The binder, an antibody Fv, covers a mostly helical surface and the N-terminus of a ribbon-helix-helix domain-containing protein from Pseudomonadota. The structures are computed, as is every verdict on binding; nothing is measured.

Target: MKSPVVKRSIVIAGHKTSVSLEDQFWDALKEIAANRRSTLSEIVASIDSGRNQGNLSSAIRLYVLAHYRNPPNSRDTMEHVERHAPARSTVA

Starting design: VH: QVQLQQSGPRLVRPSQTLSLTCAISGDSVTNSDIFWSWIRQSPSRGLEWLGRTLYYQKWFNDYAVSVKSRITVNPDTSRNQFTLQLNSVTPEDTALYYCARSNLYSPTVEIWGQGTLVTVSS VL: QSALTQPASVSGSPGQSITISCTGTSSEIGGSNYISWYQQHPDKAPKVLLYEVSKRPSGVSSRFSGSKSGNTASLTISGLQAEDQADYHCSSGSLLRPIVFGGGTKLTVL

In silico complex, binder last:
């Protein structure tokens, strides 16, 4: 049960940009955008502008993985654009 | 193929820590496509997801709200295994415990361990 | 937290088709394609039958099919056989939501 990486076009700042993601990550981005009343382009632009370097698709995956919904505290995880500043790893 | 082998005590006293180990063969605990999970089953609650660990450039852990204050899931890369620790157990924690290989891309439990019946009793 | 809603039991005769329902919220079922079904024989671990509503893993018979309508997912078993007698569980979850299981359905083959 392995999802292929799918190449998609998205418009950022008036330019088409190619993003390669598995459907599951794409669907999660759409859900996050809907919850924030934002567009996919706005979320991806925020991720792109907030990163120092590296692969945009990797930055999006890390953003999504850090966005795990817990009923009491999910807002705190949704506010982090600089994805992996001491991101919560609760591995003891 | 991939196999999950569980080990750990089957009897735990109330207030103690339940500790179970899941050894992985045929895959790596650092496989970035996989959540390594713990699930339990009891007659009163059915199947209940407890928590998971994932390696994707770094470690991510998620725990069910019902046990979040008591649970830890620890990966061990050198032994290619992961553990469950559940603190302060009560008789309500009596259940059949499974480790599980869950698909990151579709949260589907692909492979289950053999199961360990843990009784919490004096 | 609470499970997805499944009937406690269903029954059928060999050769018949039966359907098991799994009902949840719009976020769990209606608006999600991340729905799975598991078969569990007595004293055995569950085994995945379907994922993403209707997809079959390699080695799962085409007698098992899945669908979704509104907030209800359905598992259909056609050509019912004695070995289909088992418990059946549905689940829903995503990268953003923890996995939630249904209460389970006991299938009896008469």
């Amino acid at each position: 049960m392995k999802s292929p990486v799918v190449k998609r076009s998205i418009v950022i700042a008036g330019h088409k940009t190619s993003v390669s993601l598995e459907d599951q990550f794409w669907d999660a981005l759409k859900e996050i955008a809907a919850n924030r009343r934002s567009t996919l382009s706005e979320i991806v632009a925020s991720i792109d502008s907030g990163r120092n370097q590296g692969n945009l698709s990797s930055a999006i995956r890390l953003y999504v993985l850090a966005h795990y919904r817990n009923p009491p505290n999910s807002r705190d995880t949704m506010e982090h654009v600089e994805r992996h500043a001491p991101a919560r790893s609760t591995v003891a | 193929q991939v196999q999950l082998q569980q080990s750990g005590p089957r009897l735990v006293r109330p207030s103690q820590t339940l500790s179970l180990t899941c050894a992985i063969s045929g895959d790596s605990v650092t496989n970035s496509d996989i959540f390594w999970s713990w699930i339990r089953q009891s007659p009163s609650r059915g199947l209940e997801w407890l928590g998971r660990t994932l390696y994707y450039q770094k470690w991510f852990n998620d725990y069910a709200v019902s046990v979040k204050s008591r649970i830890t899931v620890n990966p061990d890369t050198s032994r290619n295994q992961f553990t469950l620790q559940l603190n302060s157990v009560t008789p309500e924690d009596t259940a059949l415990y499974y480790c599980a290989r869950s698909n990151l891309y579709s949260p589907t439990v692909e492979i289950w361990g053999q199961g360990t019946l843990v009784t919490v009793s004096s | 937290q609470s499970a997805l809603t499944q009937p406690a039991s269903v029954s059928g005769s060999p050769g018949q088709s039966i359907t098991i329902s799994c009902t949840g919220t719009s976020s769990e079922i209606g608006g999600s394609n991340y729905i799975s079904w598991y078969q569990q024989h007595p004293d055995k671990a569950p085994k995945v039958l379907l994922y993403e509503v209707s997809k079959r893993p390699s080695g799962v018979s085409s007698r098992f099919s899945g669908s979704k309508s509104g907030n209800t997912a359905s598992l259909t078993i056609s050509g019912l056989q004695a070995e289909d007698q088992a418990d059946y569980h549905c689940s829903s979850g995503s990268l953003l939501r923890p996995i939630v299981f249904g209460g389970g359905t006991k299938l009896t083959v008469l």

Numbering is sequential along each chain. Binder residues are marked VH or VL, and unmarked residues are the target's. Each candidate is made from the running best, initially the starting design, and its mutations carry forward only if it comes out ahead.

## Candidate 1

What does VH Q57I do?

Prediction: It comes out level with the start. VH Gln57 hydrogen-bonds to target Ser58 and rests against Leu62. In a shifted pose, isoleucine keeps only the Leu62 contact, suggesting that the hydrogen bond is dispensable.

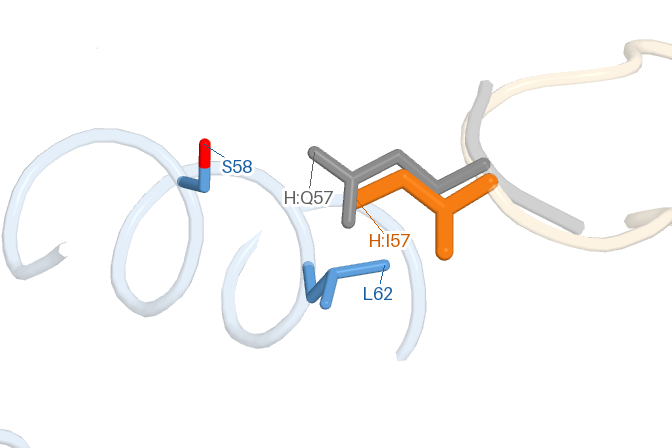
VH Q57I beside Ser58 and Leu62, with the old side chain gray, the new one orange and target residues blue. Throughout, dashed lines are the polar contacts of just the one model drawn; some don't hold up in repeat predictions, and the text doesn't count them.

## Candidate 2

How does VH T53G/N103H fare?

Prediction: The pair comes out far behind. VH Thr53 has no steady target contact, while VH Asn103 touches Met1 and hydrogen-bonds to its backbone. The mutant cannot be placed reliably, so contacts cannot explain the loss, and neither mutation can be blamed alone.

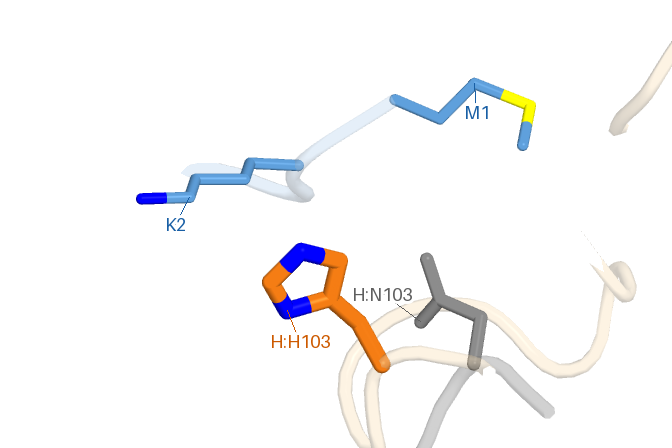
VH N103H with target Met1 and Lys2.

## Candidate 3

Where does VH K58Q/VL P57A land?

Prediction: It ties with the running best. Neither position holds a steady contact with the target before or after, which fits the unchanged standing.

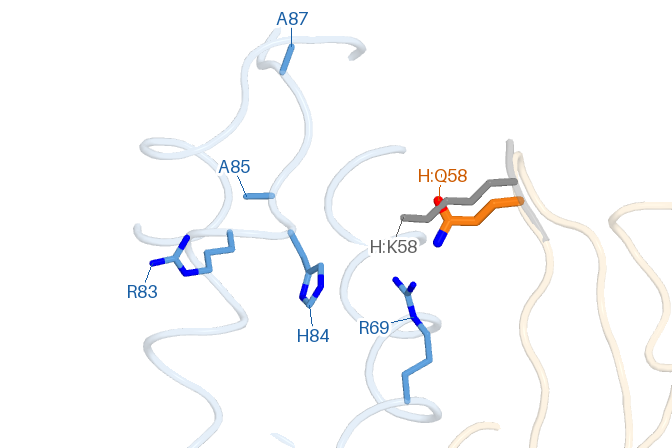
VH K58Q with target residues including Arg69, Arg83 and His84.

## Candidate 4

What follows from VH K58W?

Prediction: This mutation comes out behind. Unlike lysine, tryptophan reaches Leu62, and as the pose shifts VH Phe60 meets Arg69. These added contacts do not explain the loss, though the bulky ring may force a less favorable fit.

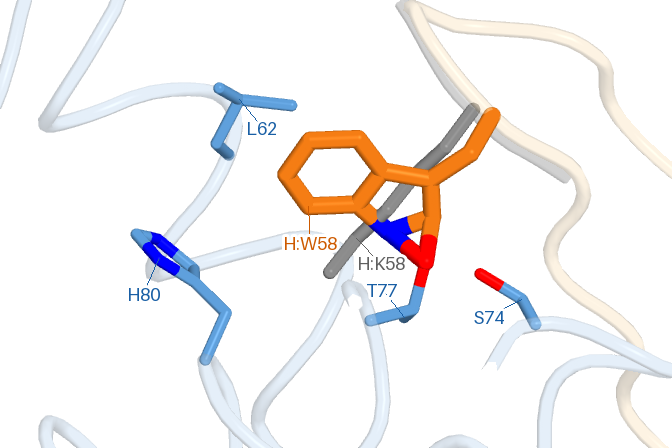
VH K58W with target Leu62, Ser74, Thr77 and His80.

## Candidate 5

How does VL L95I compare?

Prediction: It comes out ahead and becomes the running best. Both side chains at this CDR-L3 position lie against Gln24, Phe25 and Val64, although the pose shifts. Isoleucine branches closer to the backbone, a shape that may fit this largely hydrophobic patch better.

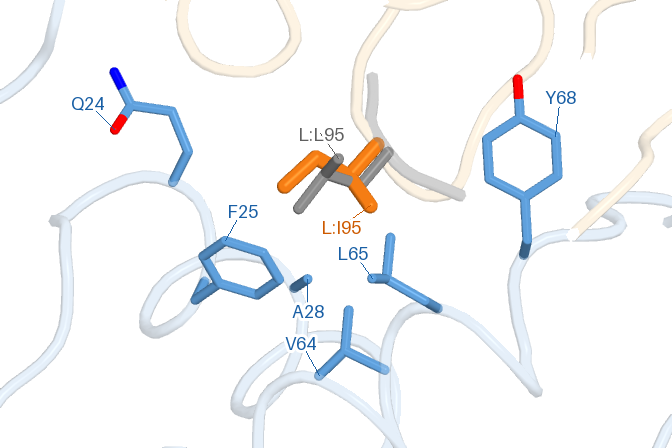
VL L95I among target residues including Gln24, Phe25 and Val64.

## Candidate 6

What happens with VH R52L?

Prediction: The candidate finishes behind the running best. This CDR-H2 position trades Tyr68 for Arg69 as the pose moves, and VH Asp62 likewise leaves Tyr68 to form a salt bridge with Arg69. VL Leu96 loses Ile32. New backbone hydrogen bonds, from VH Tyr105 to Ser3 and VL Ile95 to Arg69, apparently do not make up for the lost packing.

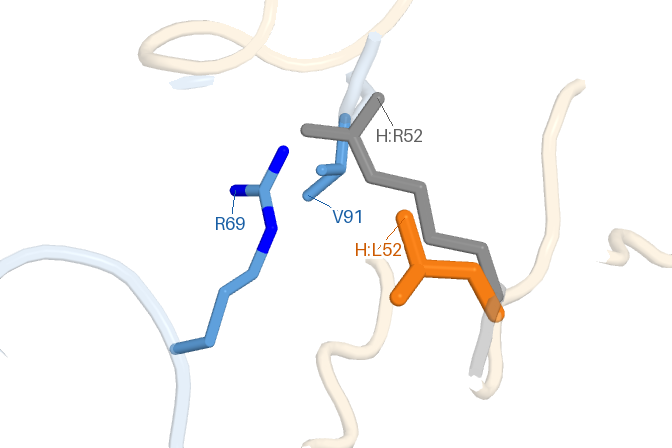
VH R52L with target Arg69 and Val91.

## Candidate 7

What is the effect of VL Y34F/L96G?

Prediction: Together they put the design far behind. VL Phe34 still touches Gln24 but lacks the hydroxyl that bonds to Asp27. VL Leu96 nestles against Ala28, Glu31, Ile32 and His67, whereas glycine only grazes Tyr68 in a shifted pose. VH Tyr105 gains a backbone hydrogen bond to Ser3. Both losses plausibly matter, but their shares cannot be separated.

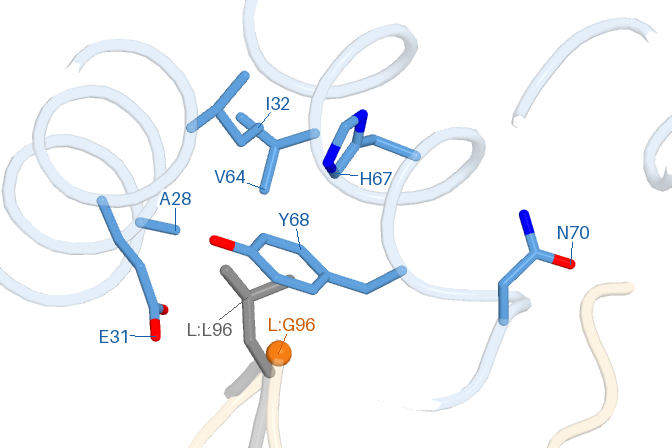
VL L96G with target residues including Ala28, Glu31, Ile32, His67 and Tyr68.

## Candidate 8

How does VL R97N turn out?

Prediction: The two designs come out even. A salt bridge to Glu31 becomes a hydrogen bond, the pose shifts, and VH Val65 picks up Asn70. A neutral polar partner seems sufficient for Glu31.

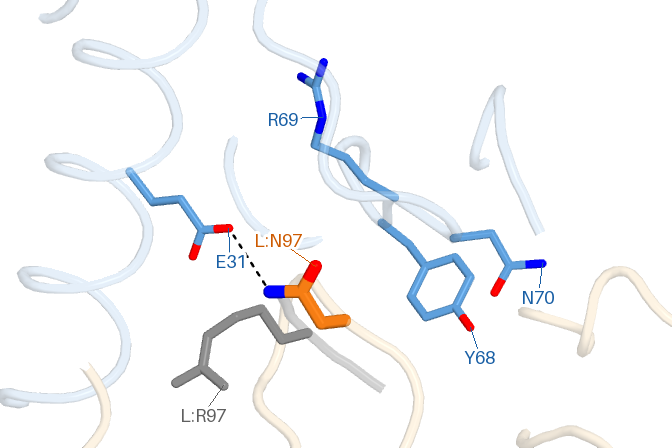
VL R97N with target Glu31, Tyr68, Arg69 and Asn70.

## Candidate 9

What does VH K58Q do alone?

Prediction: It comes out level. Neither lysine nor glutamine steadily engages the target. The pose shifts and VH Thr108 parts from Met1, at no evident cost.

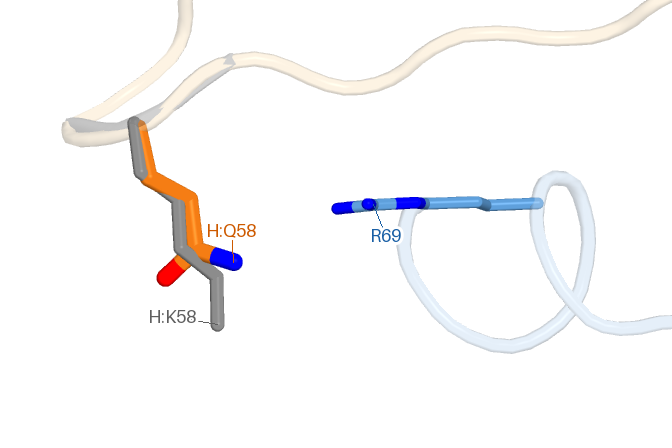
VH K58Q with target Arg69.

## Candidate 10

Where does VH N103V/VL Y51M stand?

Prediction: The pair is neither ahead nor behind. Valine gives up the packing and hydrogen bond that VH Asn103 makes with Met1, while VL Met51 touches Met1 as the tyrosine does. In the shifted pose, VH Thr108 and VH Glu110 also leave Met1, and VH Tyr63 gains a backbone hydrogen bond to Tyr68. The hold on the N-terminus may matter little, or the new bond may compensate.

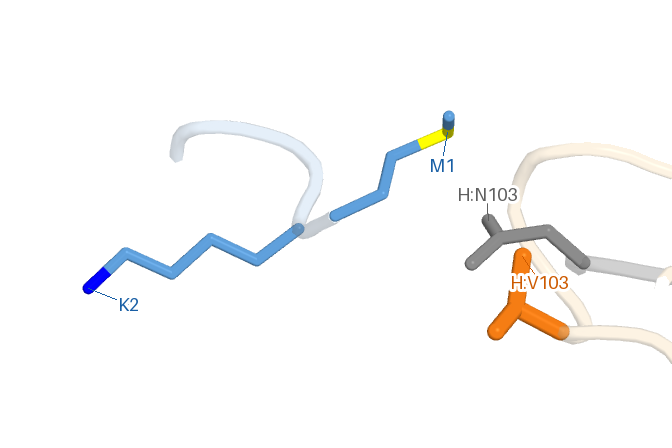
VH N103V with target Met1 and Lys2.

## Candidate 11

What comes of VH S102V/VL I99L?

Prediction: This pair comes out ahead, and both mutations join the running best. Neither position, in CDR-H3 and CDR-L3 respectively, steadily touches the target before or after, so direct contacts offer no explanation. The pose shifts, and one or both mutations may help position the loops.

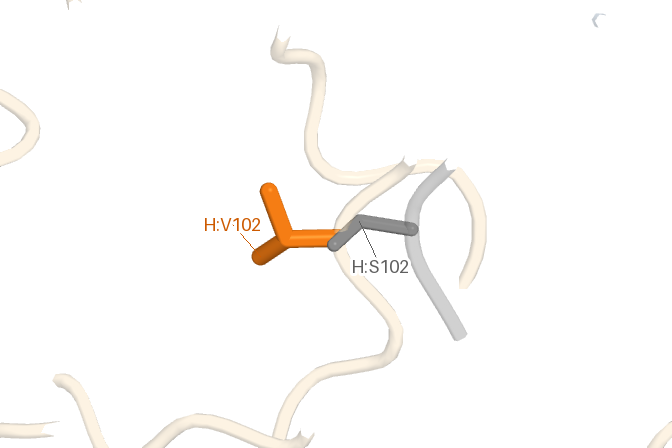
VH S102V, with no target residue near enough to draw.

## Candidate 12

How does VH P107S fare?

Prediction: Serine puts the design ahead and is carried forward. Proline makes no steady contact from this CDR-H3 position, whereas serine hydrogen-bonds to Gln24. VH Leu104 adds a backbone hydrogen bond to Gln24, and VL Tyr34 bonds to the backbones of Asp23 and Gln24. Exchanging a rigid ring for a small polar residue may let this network form.

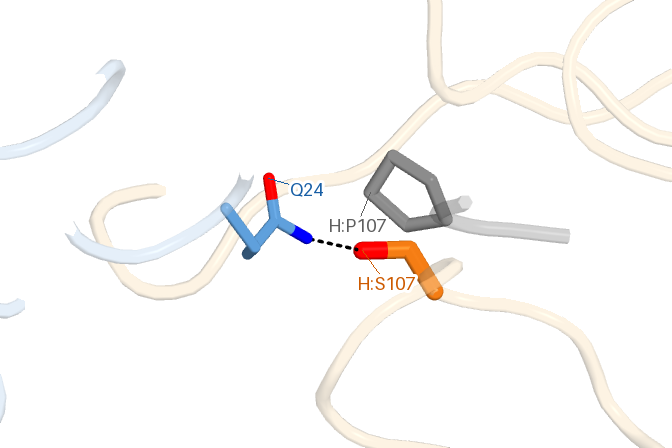
VH P107S with target Gln24.

## Candidate 13

What happens with VL Y51L?

Prediction: The result is a tie. Leucine at this framework position loses the tyrosine's contact with Met1, and VH Thr108, VH Glu110 and VL Val48 lose theirs too. Packing around Met1 appears to count for little.

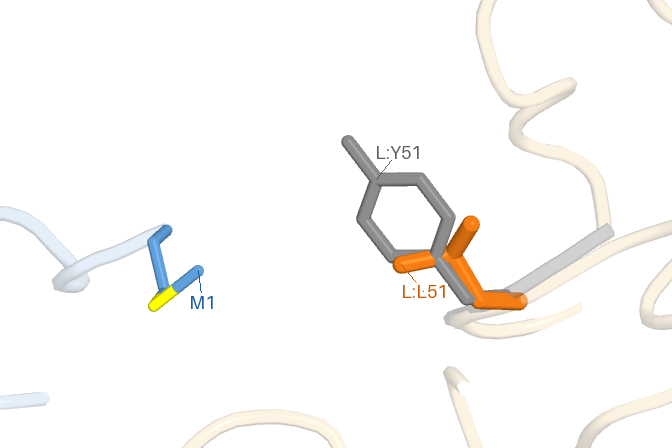
VL Y51L with target Met1.

## Candidate 14

How does VH Q57S compare?

Prediction: It draws level with the running best. The shorter serine drops the hydrogen bond to Ser58 and only brushes Leu62. As with isoleucine, glutamine's particular contacts seem optional.

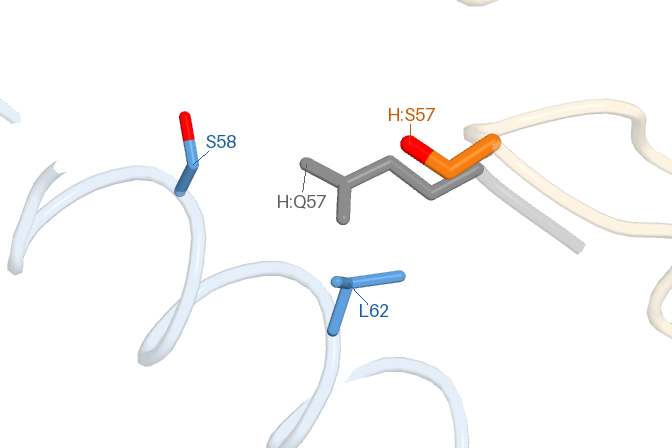
VH Q57S with target Ser58 and Leu62.

## Candidate 15

What does VH W59Y do?

Prediction: Neither design comes out ahead. Tryptophan only skims Thr90 and tyrosine makes no steady contact, so there is probably little to lose.

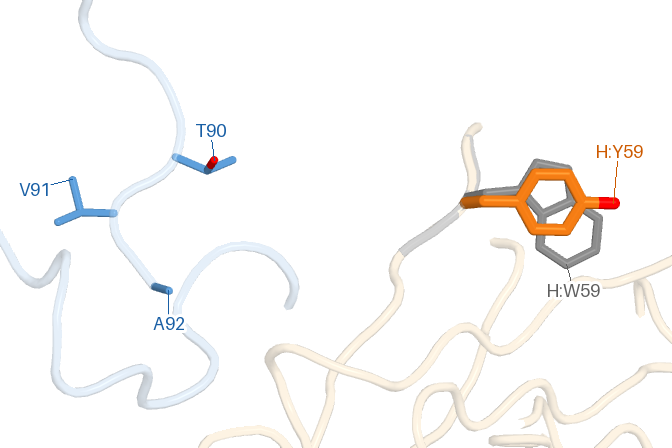
VH W59Y with target Thr90, Val91 and Ala92.

## Candidate 16

Where does VH T108A land?

Prediction: It comes out even, leaving the running best in place. Alanine touches Met1 as threonine does, suggesting that the hydroxyl is unnecessary.

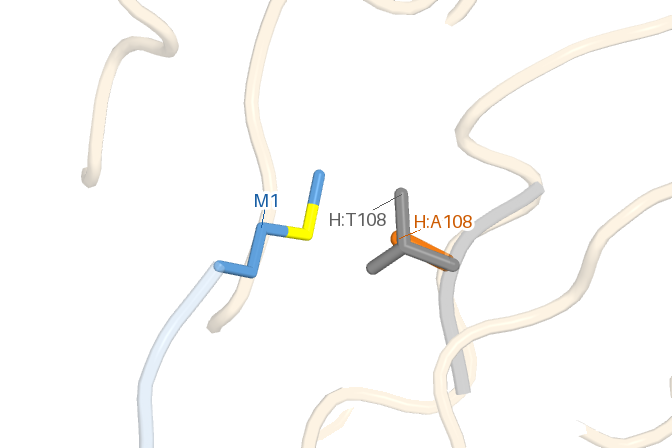
VH T108A with target Met1.

## The overall best

Candidate 12, carrying VH S102V/P107S and VL L95I/I99L, comes out far ahead of the start in the prediction, with a confidently modelled interface.

Final design: VH: QVQLQQSGPRLVRPSQTLSLTCAISGDSVTNSDIFWSWIRQSPSRGLEWLGRTLYYQKWFNDYAVSVKSRITVNPDTSRNQFTLQLNSVTPEDTALYYCARVNLYSSTVEIWGQGTLVTVSS VL: QSALTQPASVSGSPGQSITISCTGTSSEIGGSNYISWYQQHPDKAPKVLLYEVSKRPSGVSSRFSGSKSGNTASLTISGLQAEDQADYHCSSGSILRPLVFGGGTKLTVL

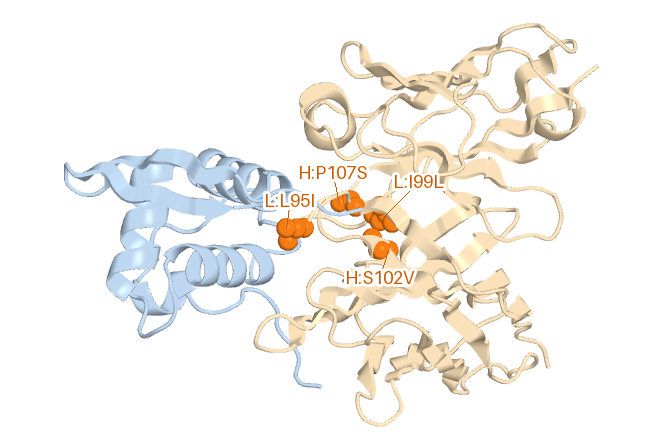
The final complex, with the target pale blue, the binder pale orange and side chains that differ from the start as orange spheres.

## What this target wants

The predictions favor hydrophobic cover over the target's helices. VH Leu54, VH Tyr56 and VH Phe60 cover the patch around Leu62 and Leu65, while VH Leu104 and VH Tyr105 meet Phe25, though none of these is varied here. Isoleucine is preferred to leucine at VL 95, against Phe25 and Val64, and VL Leu96 reaches Ala28 and Ile32.

They also favor hydrogen-bonding partners around Gln24 and Asp27, supplied by VH Ser107 and VL Tyr34. Away from direct contact, VH Val102 and VL Leu99 are favored as a pair. VH 57, VH 59, VL 97 and several positions around Met1 tolerate some substitution.

The predictions argue against tryptophan at VH 58 and against leucine in place of VH Arg52, which lies against Tyr68 in the starting design. Most disfavored are VH T53G/N103H and VL Y34F/L96G. Each puts glycine into a binding loop, although neither isolates it as the cause.